The target surface at issue was one side of a helical stretch in an effector protein from Phytoplasma. Phenylalanines recur along it at roughly one per turn, among serines, lysines, glutamates and other polar residues. The binder was a 66-residue minibinder with two helices joined by a loop.

Target sequence: MVYAGQVYSEIKKTDSSEQLFDSSETKIEFLRSKIDDLSRKRNSILKEINRIEETLSFHLKIRSKKNPNVSERNSSFLKFQISFLKEKKSFLKKNLEQINLEQIDLEIQLRKKIYSLKK

Starting binder sequence: SEEERERRRRLVRIMRAAARHMRRQVRAFRDSMEETGASPETINEFIDPLPALVDAFEAYIDSLAQ

Computed backbone of the complex, before any changes:
């Protein structure tokens, strides 16, 4: 009756504080995992923003030279690339703000859950 | 001369390929924003300035091909 004994042991948890600890420990692990996921996503976004800033700086320097031999084709090409990179950077910064707010919320939830176990 | 006309046709082909690449950049950007769950309104905020610039570049190409 190993099967029945194992299931019975799990069912015998009738103390709500013991059930709370099992559920709280799983919740804490879930919150930590979510926070780790957000940290990785934030770092990826920061790296992409940095690359965009480097590329943008290069394009803006070329444009600022005001070379009269630059054809309309080259000027129009640069205008698109600069605008594209600026919009992409702006969206990534908006996404970064949302990630930061979500992480703060999850860290507050984590702290509250850990504190409830210490009482 | 025929050489000048061929050089011009090659330039136009190169520029049209660049315009197609610009449109792929815009589409990839839209797709990446959709993957983050951004609303259509938010996505359009960042996309809307770009198509007119591609259109202007293509109009310039078309004027050169005349």
């Amino acid at each position: 009756m190993v099967y029945a004994g194992q299931v019975y042991s799990e069912i015998k948890k009738t103390d709500s504080s013991e059930q709370l600890f099992d559920s709280s420990e799983t919740k804490i692990e879930f919150l930590r995992s979510k926070i780790d996921d957000l940290s990785r996503k934030r770092n990826s976004i920061l790296k992409e923003i940095n690359r965009i800033e480097e590329t943008l700086s290069f394009h803006l320097k070329i444009r600022s030279k005001k070379n009269p031999n630059v054809s309309e084709r080259n000027s129009s090409f640069l205008k698109f690339q600069i605008s594209f990179l600026k919009e992409k950077k702006s969206f990534l910064k908006k996404n970064l703000e949302q990630i930061n707010l979500e992480q703060i919320d999850l860290e507050i939830q984590l702290r509250k859950k850990i504190y409830s176990l210490k009482k | 001369s025929e050489e000048e006309r061929e050089r011009r046709r090659r330039l136009v082909r190169i520029m049209r390929a660049a315009a197609r690449h610009m449109r792929r950049q815009v589409r990839a950007f839209r797709d990446s924003m959709e993957e983050t769950g951004a609303s259509p309104e938010t996505i359009n905020e960042f996309i809307d300035p770009l198509p007119a610039l591609v259109d202007a570049f293509e109009a310039y190409i078309d004027s050169l091909a005349q």

Nothing was tested at the bench, and all structures and effects on binding were computed predictions. Each step applied one or more edits to the best design so far, called the template, and was judged against it. The first template was the starting binder, which could not be placed on the target with confidence.

## Step 1: M22L/V26F

The M22L/V26F variant seemed, in the prediction, to bind the target less strongly than the template. Both edits lay in the binder's first helix and kept it hydrophobic, exchanging a flexible methionine for a branched leucine and a small valine for an aromatic ring. Neither design had a reliable placement, so contacts could not explain the loss. The starting binder remained the template.

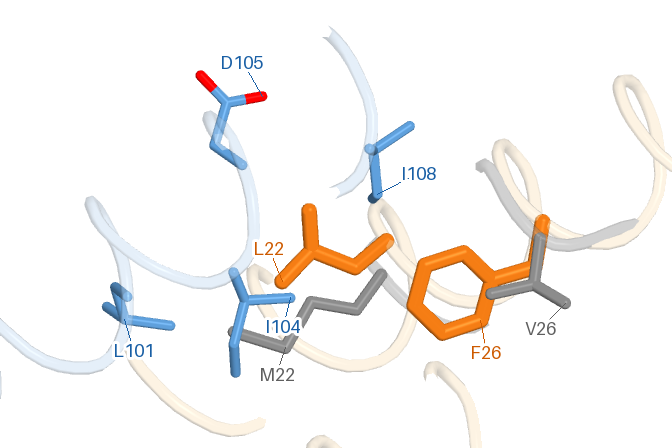
M22L/V26F near target Leu101, Ile104, Asp105 and Ile108, with the old binder laid onto the new pose; in the close-ups, old side chains are gray, new ones orange and target residues blue. These views use one predicted model apiece and draw its polar contacts as dashes; some don't hold up in repeat predictions, and the text doesn't count them.

## Step 2: M22W/L50W

The predicted binding outcome for M22W/L50W, with the template as the point of comparison, was a loss. Each binder helix received a tryptophan, the largest side chain, yet the position of the binder stayed uncertain. The added bulk may have been hard to accommodate, although there were no dependable contacts to show this. Both edits were dropped.

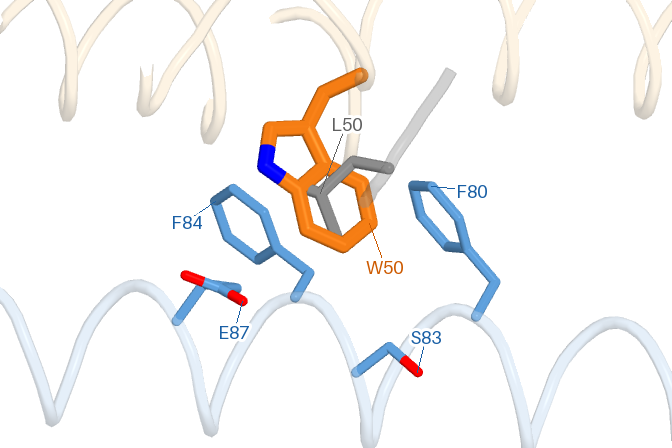
L50W with target Phe80, Ser83, Phe84 and Glu87.

## Step 3: F46Y

Introduced into this binder, F46Y was a large improvement for predicted binding. The binder now took up a well-defined position, with Tyr46 of its second helix lying against target Ser90 and Phe91. Tyrosine keeps the ring of phenylalanine and adds a hydroxyl group, which plausibly suited a spot where an aromatic target residue adjoins polar ones. No hydrogen bond was identified for that hydroxyl, however, so the contacts did not fully explain the size of the gain. The variant became the template.

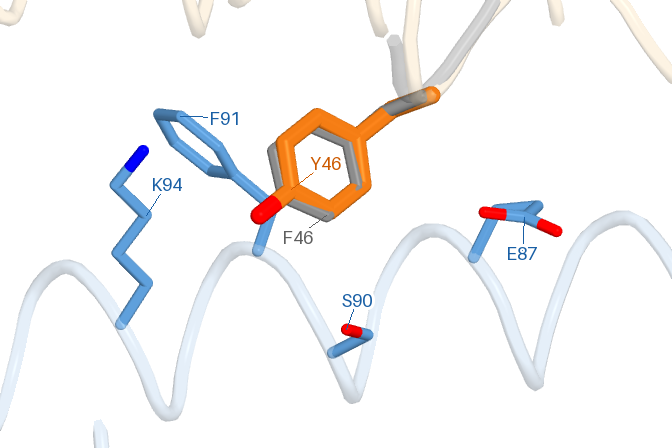
F46Y with target Glu87, Ser90, Phe91 and Lys94.

## Step 4: M15G/F29K

Carrying M15G/F29K, the modelled complex appeared far less stable than that of the template. In the binder's first helix, Met15 had rested on target Arg73, while Phe29 had sat among target Phe84, Glu87, Lys88 and Phe91. The variant could no longer be placed reliably.

Lysine probably made a poor substitute for a ring lodged between two phenylalanines, and it would have brought a positive charge near target Lys88. Glycine removes the side chain altogether and tends to destabilize a helix. Either edit could have been responsible, and neither was kept.

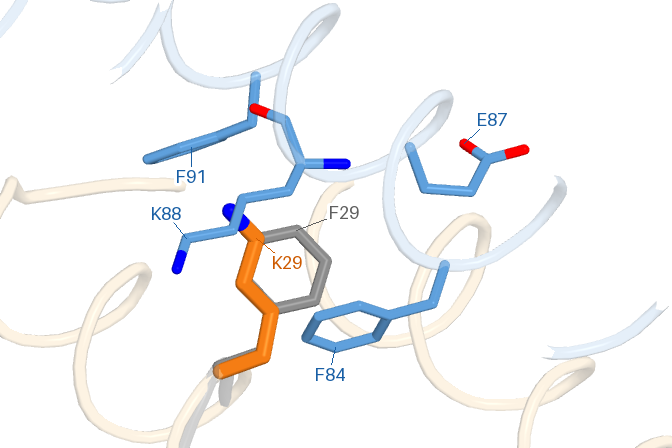
F29K with target Phe84, Glu87, Lys88 and Phe91, the variant laid onto the earlier design's pose.

## Step 5: M15W/A18Q

With M15W/A18Q, the target was expected to be held more tightly than by the template. Binder Trp15 lay against target Arg73, as the methionine had, and binder Gln18 reached target Phe77, whereas Ala18 had made no lasting contact. Elsewhere, binder Phe57 gained a contact with target Arg73, and binder Met22 lost its contact with target Phe77.

An indole offers arginine a broad, electron-rich face, and glutamine spans a gap that alanine cannot. Either could account for the gain, and the two were carried together into the new template.

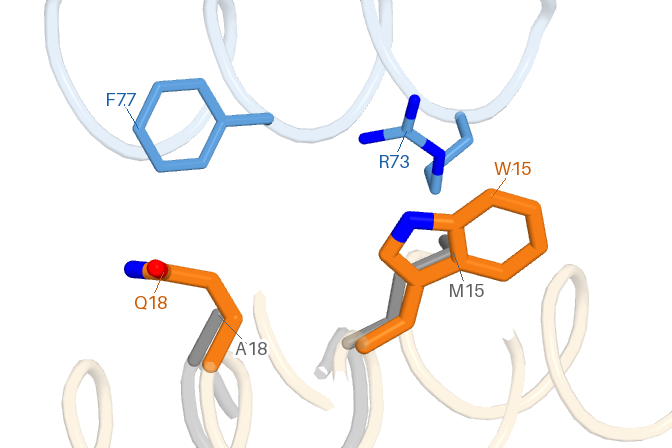
M15W/A18Q with target Arg73 and Phe77.

## Step 6: S32E/T36Q

The S32E/T36Q variant was predicted to bind the target far less strongly than the template. Late in the binder's first helix, Ser32 had lacked a steady partner. Glu32 formed a salt bridge with target Lys88 but also came close to the like charge of target Glu48. Binder Gln36 kept the threonine's contact with target Phe91 and added a hydrogen bond to target Asn95, while binder Met22 again touched target Phe77.

Repulsion from target Glu48, or the cost of stripping water from a new carboxylate, may have outweighed these additions. The template was unchanged.

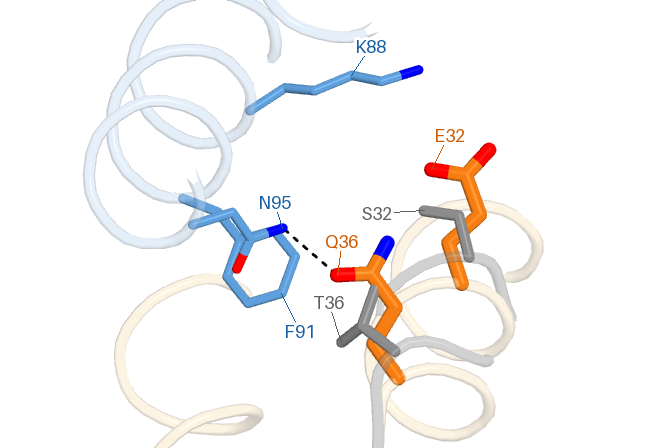
S32E/T36Q with target Lys88, Phe91 and Asn95.

## Step 7: M22A/Y60D

For M22A/Y60D, the computed binding outcome against the template was neither a gain nor a loss. Binder Ala22 still touched target Phe80, as the longer methionine had. In the second helix, Tyr60 had leaned on target Glu72 and Arg73; Asp60 kept the Arg73 contact and formed a hydrogen bond to target Ser76. An acid beside an arginine is chemically reasonable, but the paired result could not distinguish two harmless edits from two that offset each other. Neither was carried forward.

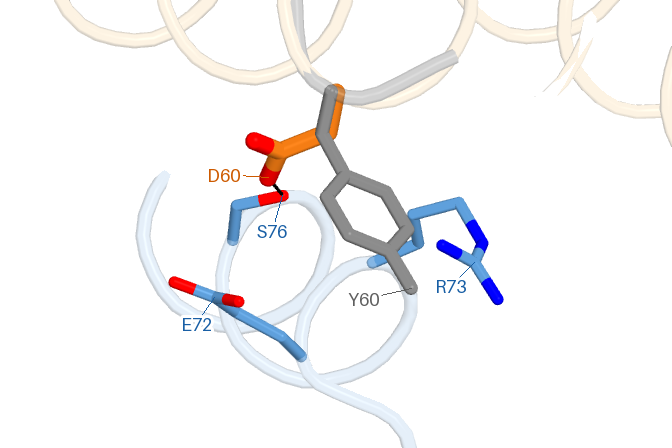
Y60D with target Glu72, Arg73 and Ser76.

## Step 8: S32E/A56E

Introduced into the template, S32E/A56E was a setback for predicted binding. Binder Glu32 again paired with target Lys88. In the second helix, Ala56 had only grazed target Ser76, whereas Glu56 formed a salt bridge with target Lys79. Binder Met22 and Pro49 picked up contacts with target Phe77 and Glu87, respectively, but the hydrogen bond from binder Gln25 to target Gln81 disappeared.

Salt bridges exposed to water often contribute little, and these two apparently did not repay their costs. The edits were discarded.

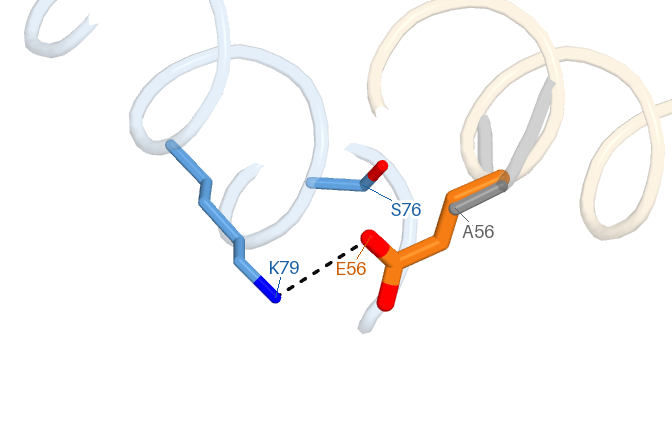
A56E with target Ser76 and Lys79.

## Step 9: N44A/Y60D

Carrying N44A/Y60D, the modelled complex appeared about as stable as that of the template. Position 44, in the binder's second helix, made no persistent contact as either asparagine or alanine. Binder Asp60 once more gave up target Glu72, stayed against Arg73 and hydrogen-bonded to Ser76. Binder Met22 regained target Phe77, while binder Gln25 lost its bond to target Gln81.

This second neutral result with Asp60 suggested that the position did not strictly require a ring. The template was retained.

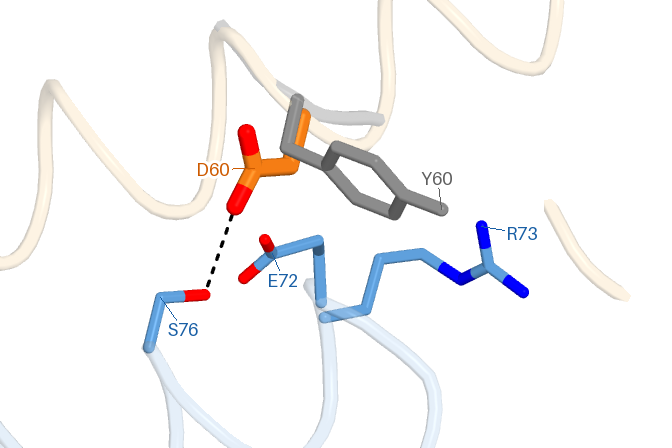
Y60D beside target Glu72, Arg73 and Ser76.

## Step 10: T36Q/A56E

Were T36Q/A56E adopted, the target would be held, by prediction, about as tightly as by the template. Binder Gln36 preserved the contact with target Phe91 and added the bond to Asn95, and binder Glu56 exchanged alanine's glancing contact with target Ser76 for the salt bridge to Lys79. The extra polar contacts brought no net benefit, and the edits were not kept.

Each of these edits had accompanied S32E in a losing variant. Their neutrality together pointed to Glu32 as the likely liability in steps 6 and 8, although it had not been tried alone.

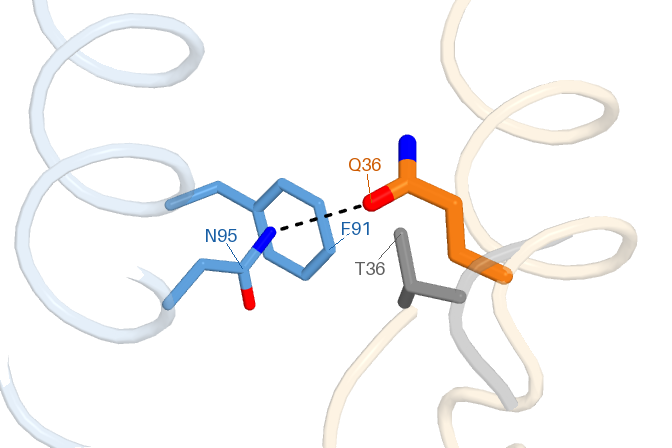
T36Q with target Phe91 and Asn95.

## Step 11: Q25K

In the model, the Q25K variant seemed to bind less strongly than the template. Gln25, in the binder's first helix, had hydrogen-bonded to target Gln81 and rested against Phe84. The variant docked differently, with Lys25 forming a salt bridge to target Asp105 and touching Ile108. A neutral amide can both donate and accept hydrogen bonds, and it probably suited the edge of the aromatic patch better than a charged amine did. Gln25 stayed in the template.

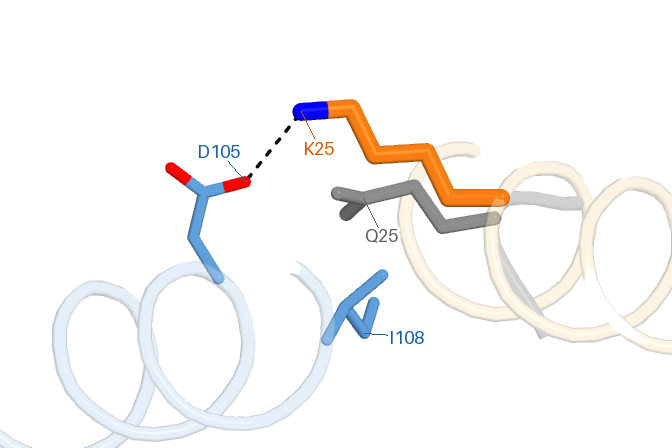
Q25K with target Asp105 and Ile108, the old binder laid onto the new pose.

## Step 12: M22A

The predicted binding outcome for M22A, compared with the template, was a large loss. Binder Met22 had covered part of target Phe80, and with only a methyl group there the binder had no dependable placement. Lost hydrophobic packing could be only a partial explanation, because the same edit had been tolerated alongside Y60D in step 7. Asp60 may have compensated there, but the contacts did not settle why the results differed so much. Met22 was kept.

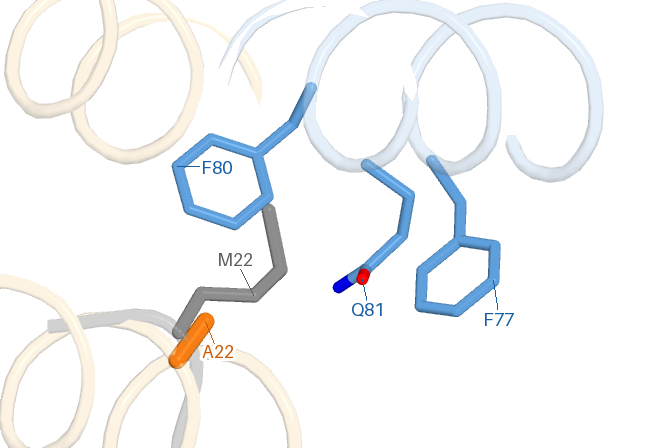
M22A with target Phe77, Phe80 and Gln81, the variant laid onto the earlier design's pose.

## Step 13: Y46A/L53V

Introduced into the template, Y46A/L53V was a severe setback for computed binding. Along the binder's second helix, Tyr46 had met target Ser90 and Phe91, and Leu53 had met target Lys79 and Phe80. With both shortened, no well-defined complex emerged. Alanine removed the ring at position 46, while valine has less reach than leucine and is less favorable in a helix. Their shares in the loss could not be separated, and both were rejected.

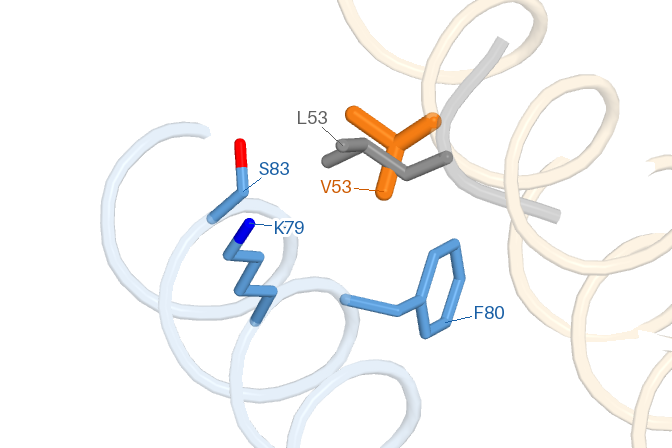
L53V with target Lys79, Phe80 and Ser83.

## Step 14: W15M/Y46R

Carrying W15M/Y46R, the predicted complex appeared less stable than that of the template. Binder Met15 only brushed target Arg73, against which the tryptophan had lain. Binder Arg46 kept the tyrosine's contact with target Phe91, hydrogen-bonded to Ser90 and formed a salt bridge with Glu87, but it also approached the positive charge of target Lys94. Binder Gln25, Ala38 and Phe57 lost their respective contacts with target Gln81, Phe91 and Arg73.

Thinner packing at one end of the site and charge repulsion at the other could each have contributed. The template stood.

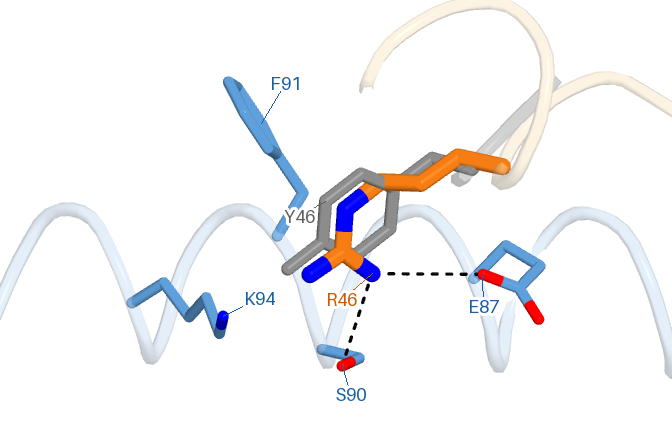
Y46R with target Glu87, Ser90, Phe91 and Lys94.

## Step 15: F57L

With F57L, the target was expected to be held far more weakly than by the template. Phe57, in the binder's second helix, had spanned target Arg73, Ser76 and Phe77, and the leucine variant could not be positioned with confidence. Since leucine is also hydrophobic, this single edit suggested that the size and flat face of the ring mattered, perhaps by letting it meet an arginine and a phenylalanine at once. Phe57 was retained.

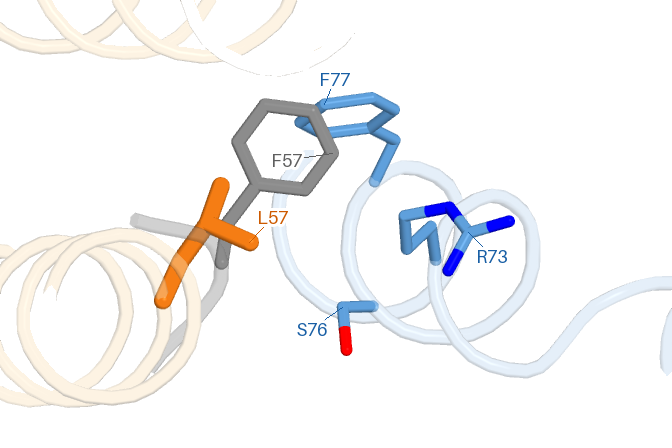
F57L with target Arg73, Ser76 and Phe77.

## Step 16: M33Q/T36Q

The M33Q/T36Q variant seemed, as modelled, to bind far less strongly than the template. Met33 and Thr36, at the end of the binder's first helix, had both pressed against target Phe91, and with two glutamines the placement became uncertain. Because T36Q had been tolerated in step 10, the likelier cause was the exchange of nonpolar Met33 for an amide beside that ring, though a joint effect remained possible. Neither edit was adopted.

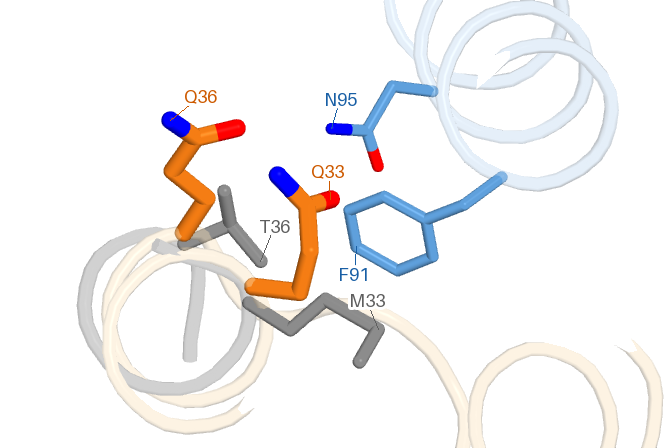
M33Q/T36Q with target Phe91 and Asn95, the variant laid onto the earlier design's pose.

## The resulting design and the target's preferences

The best design overall was the template established in step 5, which carried M15W/A18Q/F46Y. It had a confidently modelled interface and was predicted to bind far better than the starting binder.

Final binder sequence: SEEERERRRRLVRIWRAQARHMRRQVRAFRDSMEETGASPETINEYIDPLPALVDAFEAYIDSLAQ

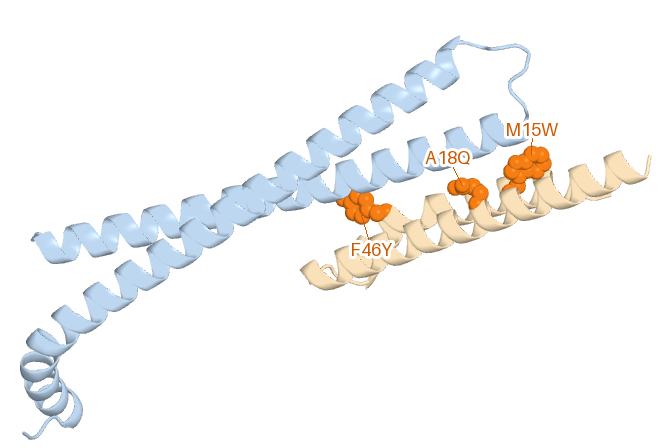
The whole final complex, with the target in pale blue, the binder in pale orange and the side chains that differ from the start as orange spheres.

The predictions favored a binder that covered the target's row of Phe77, Phe80, Phe84 and Phe91 with hydrophobic and aromatic side chains from both helices. In the middle, binder Met22, Val26, Leu50, Leu53 and Val54 surrounded target Phe80, and binder Phe29 lay between target Phe84 and Phe91. Around target Phe91, the favored binder residues were tyrosine at position 46, the one gain traced to a single edit, and probably a nonpolar side chain at 33, supported by Thr36 and Ala38. Near target Arg73 and Phe77, they were an aromatic ring at 57 and the pair of Trp15 and Gln18. At binder position 25, neutral glutamine was preferred to lysine.

Binder positions 36, 44, 56 and 60 accepted substitutions in some pairings without predicted benefit. The predictions generally disfavored shortening the main packing residues or making them polar, although the cost of alanine at 22 depended on the accompanying edit, and both variants with glutamate at 32 fared worse. No variant that added a salt bridge improved predicted binding, so preserving the packing around the phenylalanines appeared to matter more than pairing with the charges beside them.